The target is the uncharacterized protein YhcO from Escherichia coli O157:H7.

Target sequence: MNIYTFDFDEIESQEDFYRDFSQTFGLAKDKVRDLDSLWDVLMNDVLPLPLEIEFVHLGEKTRRRFGALILLFDEAEEELEGHLRFNVRH

Starting antibody Fv, with VH and VL each numbered sequentially: VH: EVQLVQSGAEVKKPGSSVKVSCKASGGNFSRLIISWVRQAPGQGLEWMGGIIILLDTINYAQKFQGRVTITADESTSTAYMELSSLRSEDTAVYYCARVLVTGLGIYIWGQGTLVTVSS VL: NFMLTQPHSVSESPGKTVTISCTRSSGSIRSSFVYWYQQRPGSAPTTVIYRNNRRPSGVPDRFSGSIDSSSNSASLTISGLKTEDEADYYCQSAEPKSIIMVFGGGTKLTVL

Backbone model:
């Protein structure tokens, strides 16, 4: 299972995350642009499952800024029955 | 799986306040979205407000703004809804519910708390 | 804001199939997920469909959800109707920008 790490010391906005996510998985530039389009990519057999997504260096303010992403990946892990794994490290 | 257990039924006088508790188990409380929905006798479902615990974000339906207070206590994994200045038309069953961030829909319902407001 | 419109009541015989509609008044039905709730008399609601067409654990596969963009509606379909399916059914969606839940008015299902 491949682990894909996103470092929130380097990611400053949701747009930064969507750009880095798209580059990591070789997606077209505007395919992932908001929570809804991210959900579609996670669900539509586009990514090389099984895999793990890991968020690192999340402080308190960063967790609040990116909290909707955290919740979305929690729900995706549940929906995909663990074929997508999601971990947050501080 | 997340489970929600609410406090018991209450009988209140007009002008008083009620505080309903909603204890969560079987999940990570800090990662929950909790909404409050009420249902008057013979009526449909009415959203009152909700809290996104991770974001520390609380939203109230406009109808209840100024009368409702929603809080969460992470140390006890319990959410609260307090409704003040009670009137007879506030007689309803009050539900807490676990909401999913995808579509803001309810996945798990609490058992409900009957609040009766009578003189 | 938008409204969700459901028929006030529907009825059907045991073993048959019923479909309950939920029509969105403005904006696309696809702009947010639709959820369906069952409420038997005297009980709390329970979720029977989430994210348009998914069933929570314990919900029989005779319950299904669908979306029709051309009619701008969602549907709950219950096949093999049983008398225990007699309940009120609510659809729900949300307005993401305003973070407001919108409930349909409910449909009373009678199993005759």
């Amino acid at each position: 299972m491949n682990i894909y790490t996103f470092d929130f010391d380097e990611i400053e906005s949701q747009e930064d995350f969507y750009r880095d996510f798209s580059q990591t998985f070789g997606l077209a530039k505007d395919k992932v642009r908001d929570l809804d389009s991210l959900w579609d990519v996670l669900m539509n057999d586009v990514l090389p499952l099984p895999l793990e997504i890991e968020f690192v260096h999340l402080g308190e303010k960063t967790r609040r800024r990116f909290g909707a992403l955290i919740l979305l990946f929690d729900e995706a892990e549940e929906e995909l029955e663990g074929h997508l794994r999601f971990n947050v490290r501080h | 799986e997340v489970q929600l257990v609410q406090s018991g039924a209450e009988v209140k006088k007009p002008g008083s306040s009620v505080k309903v508790s909603c204890k969560a188990s079987g999940g990570n409380f800090s990662r929950l979205i909790i909404s409050w929905v009420r249902q008057a006798p013979g009526q449909g479902l009415e959203w009152m407000g909700g809290i996104i615990i991770l974001l520390d974000t609380i939203n109230y339906a406009q109808k209840f703004q100024g009368r409702v207070t929603i809080t969460a206590d992470e140390s006890t994994s319990t959410a609260y809804m307090e409704l003040s200045s009670l009137r007879s038309e506030d007689t309803a069953v009050y539900y807490c519910a676990r909401v999913l961030v995808t579509g803001l829909g309810i996945y798990i319902w609490g058992q409900g708390t009957l609040v009766t407001v009578s003189s | 804001n938008f409204m969700l419109t459901q028929p006030h009541s529907v009825s059907e015989s045991p073993g048959k199939t019923v479909t309950i509609s939920c029509t969105r008044s403005s904006g696309s039905i696809r702009s947010s997920f639709v959820y369906w709730y069952q409420q038997r008399p005297g009980s709390a609601p329970t979720t029977v469909i989430y994210r348009n067409n998914r069933r929570p654990s314990g919900v029989p596969d005779r319950f299904s959800g669908s979306i029709d963009s051309s009619s701008n509606s969602a549907s709950l379909t219950i096949s093999g109707l049983k008398t225990e399916d007699e309940a009120d059914y609510y659809c729900q969606s949300a307005e993401p920008k305003s973070i407001i839940m919108v409930f349909g008015g409910g449909t009373k299902l009678t199993v005759l």

All structures and binding effects here are computed rather than measured, so they may be mistaken.

Trial 1 is VH L54→V + V101→L. Predicted affinity for this variant goes up relative to the start. In CDR-H3, the longer VH L101 reaches target A68 and still lies against L71 and L72. It gives up packing against target E75 but keeps its backbone hydrogen bond to that residue. In CDR-H2, the smaller VH V54 retains target G67 and L71 and lets go of I70. Fuller coverage of the nonpolar helix surface from VH 101 may explain the gain, though the mutations are not tested separately. Both enter the baseline.

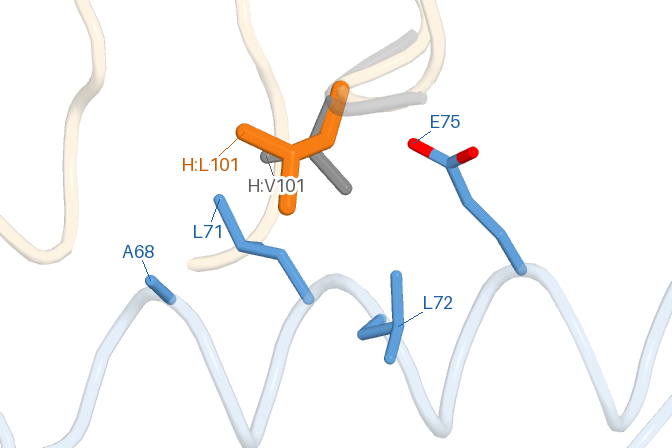
VH V101→L beside target A68, L71, L72 and E75, with the old side chain gray, the new one orange and target residues blue. Dashes in these pictures mark polar contacts in a single prediction; only those that persist from model to model count as bonds in the text.

Trial 2 is VH D56→E + L101→I. Following these mutations, the target is expected to be bound about as well as by the baseline. VH E56 makes the same salt bridge to target R64 as the shorter aspartate. VH I101 trades contact with target A68 for packing against E75, while keeping L71, L72 and the backbone hydrogen bond. Both swaps preserve the local chemistry, which probably explains the even result. Neither is kept from this trial.

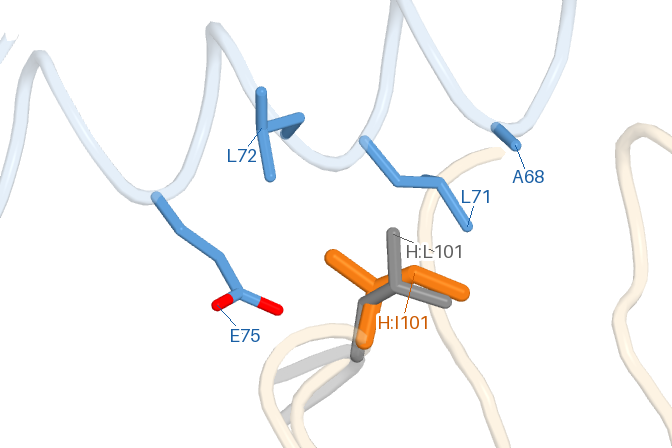
VH L101→I with target A68, L71, L72 and E75.

Trial 3, the VH I33→F + T102→K variant, is predicted to bind far less tightly than the baseline. VH I33 in CDR-H1 rests against target L71, whereas the bulkier phenylalanine finds no stable contact. VH K102 gains a salt bridge to target D36 and contact with L72, but loses the hydrogen bond from the threonine hydroxyl to E75. VH V54 and L101 also part from target L71 and L72, respectively. The new charge pair apparently cannot offset these losses, and either mutation could be responsible. Both are dropped.

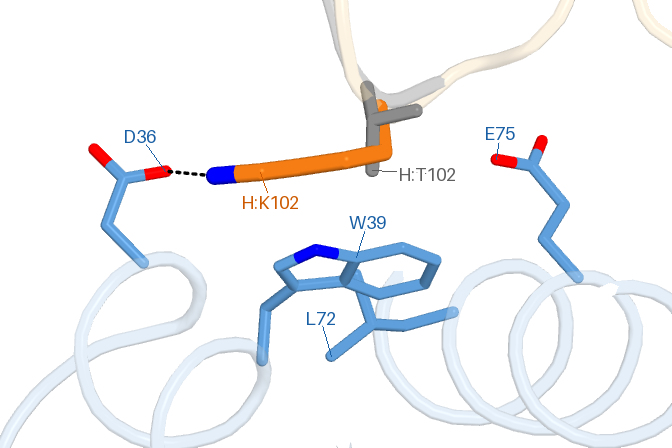
VH T102→K with target D36, W39, L72 and E75.

Trial 4 tries VH L100→R + T102→K, and binding drops in the model. VH L100 touches only target E75, while arginine adds salt bridges to E78 and E79. However, VH R98 loses its own bridge to target E78. VH K102 again reaches target D36 at the expense of the side-chain hydrogen bond to E75, and VH L101 again loses target L72. Matching this acidic surface with more positive charge does not seem sufficient when the existing fit is disturbed. The baseline stands.

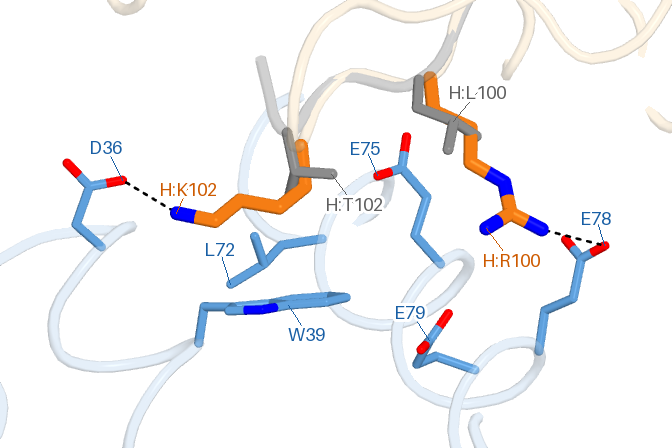
VH L100→R + T102→K with target D36, W39, L72, E75, E78 and E79.

Trial 5 is VH V54→I + D56→E + L101→I, with predicted affinity slightly improved over the baseline. VH I54 keeps target G67 and L71 and recovers I70, which valine does not reach. VH E56 preserves the salt bridge to target R64, and VH I101 lies against target L71, L72 and E75. This variant differs from that of trial 2 only at VH 54, so the small gain plausibly comes from isoleucine's extra carbon covering more of the helix. All three mutations are carried forward.

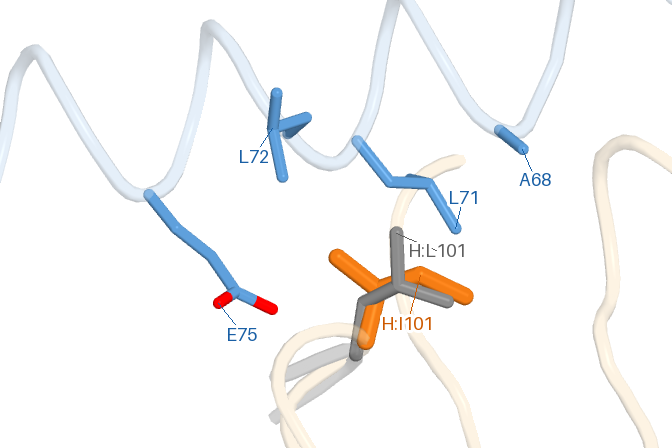
VH L101→I next to target A68, L71, L72 and E75.

Trial 6 is VH L55→I + VH T57→I + VL M101→W. Predicted affinity stays about the same. VH I55 adds target A68 to the G67 contact that leucine makes, and nearby VH I54 and E56 pick up interactions with target R63. Neither VH 57 nor VL 101 has a lasting target contact before or after mutation. The contacts do not explain why the additions bring no benefit. The baseline is unchanged.

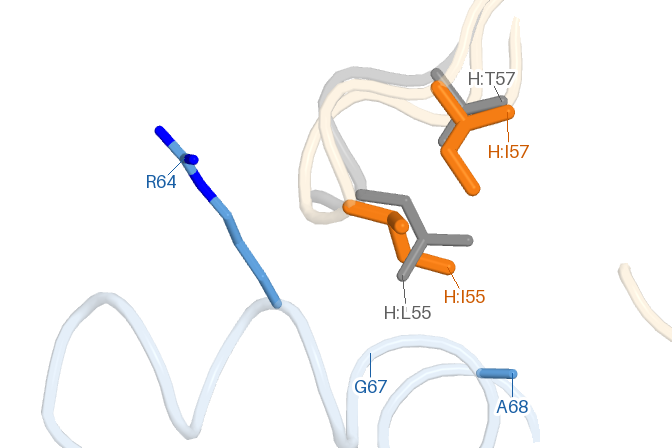
VH L55→I + T57→I with target R64, G67 and A68.

Trial 7 is VH L100→N + T102→K. With this pair, the target is expected to be bound far more weakly than by the baseline. VH N100 touches target E75, as leucine does. VH K102 once more exchanges the hydroxyl's bond to target E75 for a bridge to D36. Meanwhile VH I101 loses target L72, and VH R31 loses packing against target L71 and D74. Lysine at VH 102 has now fared poorly with three different partner mutations, making it the likely cause. The pair is discarded.

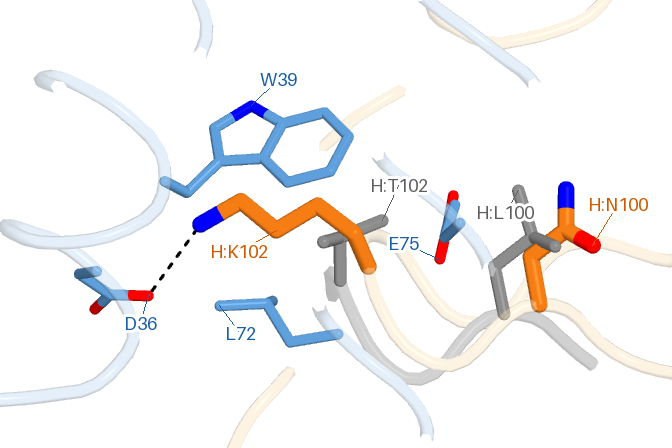
VH L100→N + T102→K with target D36, W39, L72 and E75.

Trial 8, the VH N28→I + VL N53→D + VL R54→K variant, is computed to bind about as tightly as the baseline. In CDR-L2, VL R54 forms a salt bridge with target E79, which the lysine only grazes. VH 28 and VL 53 have no steady hold on the target in either form. The lost bridge appears dispensable, perhaps because VL Y50 and R51 still engage target E79. None of the mutations is adopted.

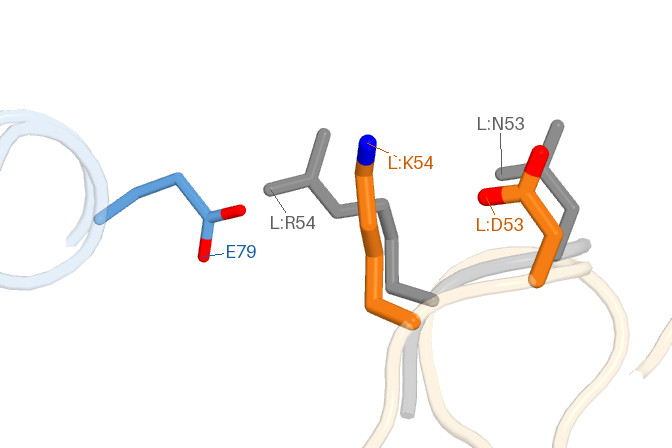
VL N53→D + R54→K with target E79.

Trial 9 tries VH N28→I + L55→I + I106→A, and modelled binding holds steady. As in trial 6, VH I55 extends from target G67 to A68, and VH I54 gains target R63. VH 28 and 106 make no persistent target contact with either side chain. The repeated result suggests that touching target A68 from VH 55 is worth little. The baseline stays as it is.

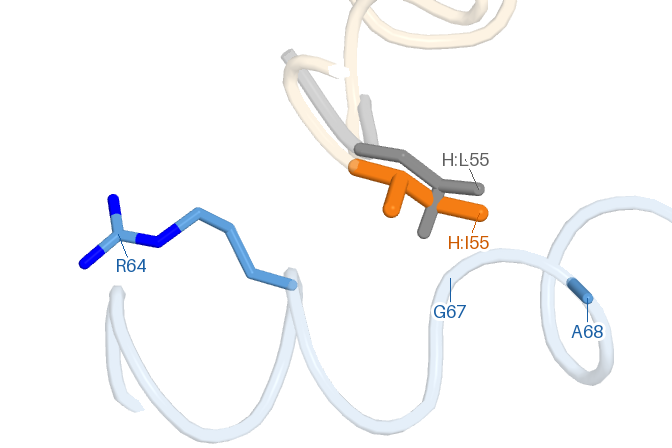
VH L55→I with target R64, G67 and A68.

Trial 10 is VH R31→Y + L100→K, with predicted affinity diminished versus the baseline. VH Y31 covers target I70, L71 and D74 as arginine does, but the neutral ring cannot form the salt bridge to D74. VH K100 keeps target E75 and adds a bridge to E78, while VL R51 loses its bridges to target E75 and E79 and VL F33 leaves target W39. Losing established charge pairs probably outweighs the new one, though the cost cannot be assigned to one mutation. Neither is retained.

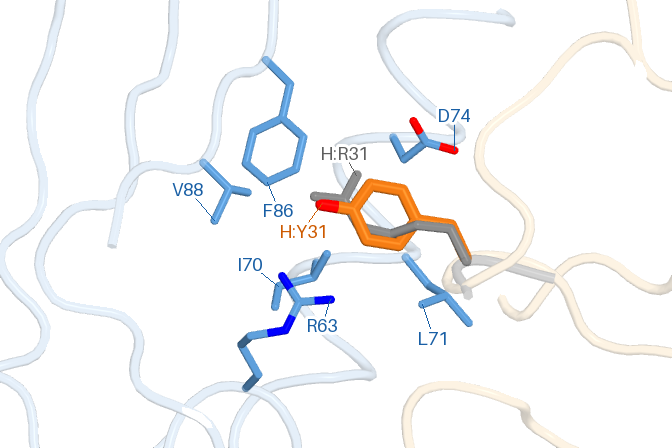
VH R31→Y with target residues including I70, L71 and D74.

Trial 11 is VH I54→V + L55→Y + E56→Q. Predicted affinity goes down sharply. VH V54 loses target G67, I70 and L71, and the uncharged VH Q56 gives up the salt bridge to target R64. VH Y55 spreads over target R63, R64 and G67 and hydrogen bonds to the R63 backbone. Farther away, the VH T102 backbone loses its bond to target E75. Valine at VH 54 sits against the helix in trial 1, so the large tyrosine, the missing charge or both may be displacing the loop here. The set is rejected.

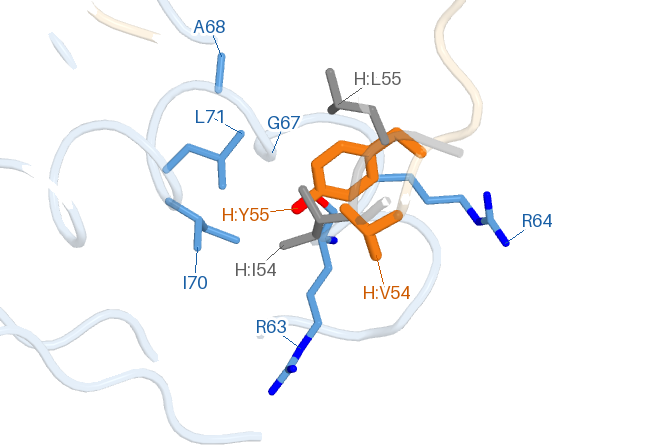
VH I54→V + L55→Y with target R63, R64, G67, A68, I70 and L71.

Trial 12 is VH L100→N + T102→V. After these mutations, the target is expected to be bound about as well as by the baseline. VH N100 stays against target E75. VH V102 lacks threonine's hydroxyl, yet keeps target W39 and the backbone bond to E75, and touches L72 as VH I101 loses it. Only VH 102 separates this variant from that of trial 7, which ties the large drop there to lysine. A compact, branched shape therefore seems to matter more than the hydroxyl. The baseline is kept.

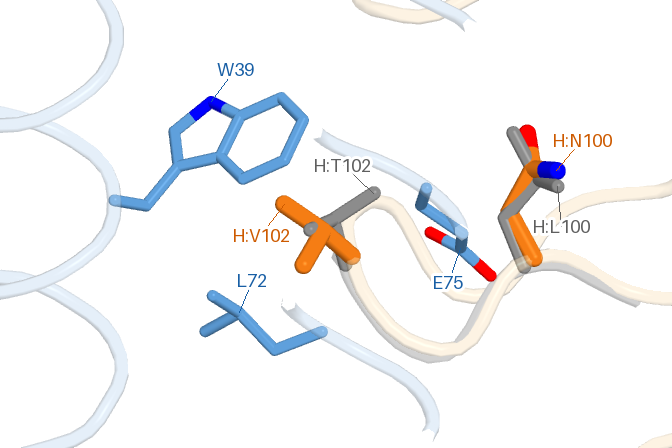
VH L100→N + T102→V with target W39, L72 and E75.

Trial 13, the VH L55→A + VL I99→F variant, is predicted to bind slightly more tightly than the baseline. VH A55 gives up target G67 and only brushes R64, but VH I54 gains target R63 and VH I101 gains target A68. VL 99, in CDR-L3, has no steady target contact as either residue. A smaller side chain at VH 55 may let the loops settle against the helix, although an indirect effect of VL F99 is also possible. Both mutations join the baseline.

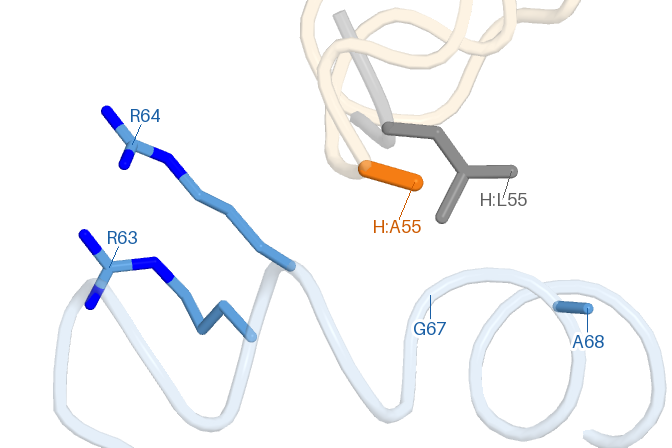
VH L55→A with target R63, R64, G67 and A68.

Trial 14 tries VH N28→I + VH A55→L + VL P56→S, and binding is essentially unchanged in the model. The restored VH L55 touches target G67 again, while VH I54 loses target R63 and VH R31 loses packing against target L71 and D74. VH R98 gains a bridge to target E78, and the other mutated positions form no stable contacts. Gains and losses may cancel, and any preference for alanine at VH 55 looks weak. These mutations are not carried forward.

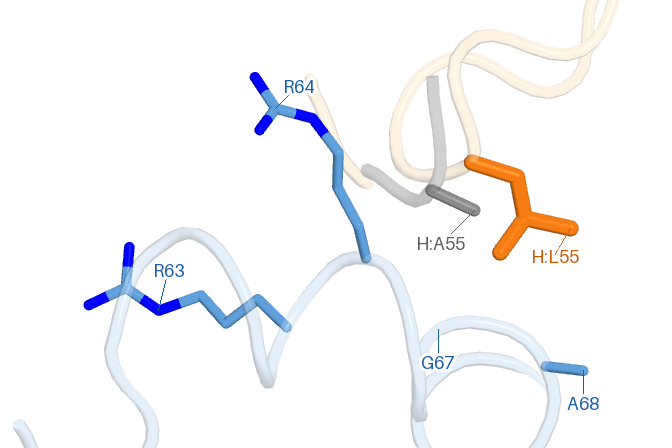
VH A55→L with target R63, R64, G67 and A68.

Trial 15 is VH R31→H + I33→S, with computed affinity reduced from the baseline. VH H31 replaces the salt bridge to target D74 with a hydrogen bond and no longer reaches L71. The small, polar VH S33 hardly meets target L71, and VH I54 loses target G67 and I70. VH I52 picks up target L71, but apparently cannot make up for the thinner nonpolar cover and the missing charge pair. The two mutations are not separated, and neither is kept.

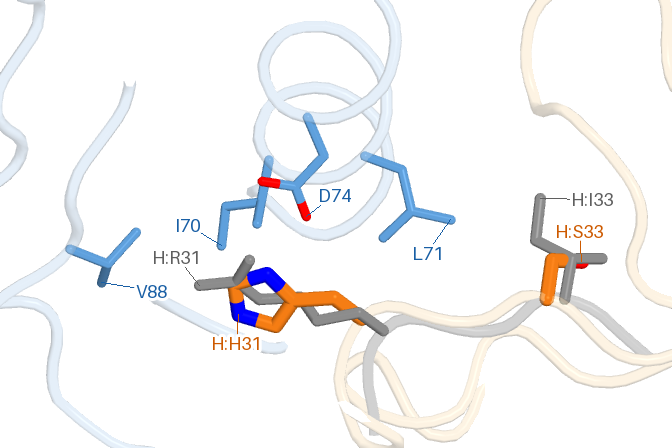
VH R31→H + I33→S with target I70, L71, D74 and V88.

The best design overall comes from trial 13 and differs from the start by VH L54→I + L55→A + D56→E + V101→I, together with VL I99→F. It is predicted to bind far better than the start, and its interface is modelled with confidence.

Final sequence: VH: EVQLVQSGAEVKKPGSSVKVSCKASGGNFSRLIISWVRQAPGQGLEWMGGIIIIAETINYAQKFQGRVTITADESTSTAYMELSSLRSEDTAVYYCARVLITGLGIYIWGQGTLVTVSS VL: NFMLTQPHSVSESPGKTVTISCTRSSGSIRSSFVYWYQQRPGSAPTTVIYRNNRRPSGVPDRFSGSIDSSSNSASLTISGLKTEDEADYYCQSAEPKSFIMVFGGGTKLTVL

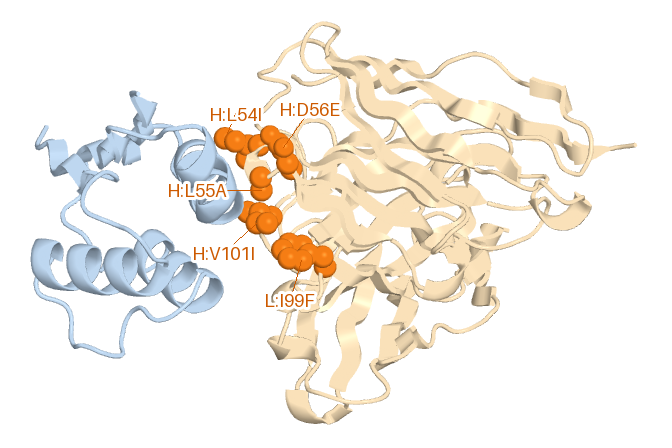
The whole final complex, with the target pale blue, the binder pale orange and side chains that differ from the start as orange spheres.

The predictions favor a binder that covers the helical surface from target G67 to L72 with aliphatic side chains, here isoleucines at VH 33, 54 and 101. Around that patch they favor complementary charges: arginine at VH 31 for target D74, an acidic residue at VH 56 for target R64, and VL R51 for target E75 and E79. The backbone at VH 101 and 102 hydrogen bonds to target E75. VH 102 does best with a compact threonine or valine against target W39, which VL F33 and R51 also contact. VH 55 accepts alanine, leucine or isoleucine, and VH 100 accepts leucine or asparagine.

The clearest thing to avoid is lysine at VH 102. With less certainty, because they appear only in combination, the predictions also disfavor replacing VH R31 or I33, placing a positive charge at VH 100, and pairing tyrosine at VH 55 with a neutral VH 56. Preserving the close fit on the helix appears to count for more than adding salt bridges.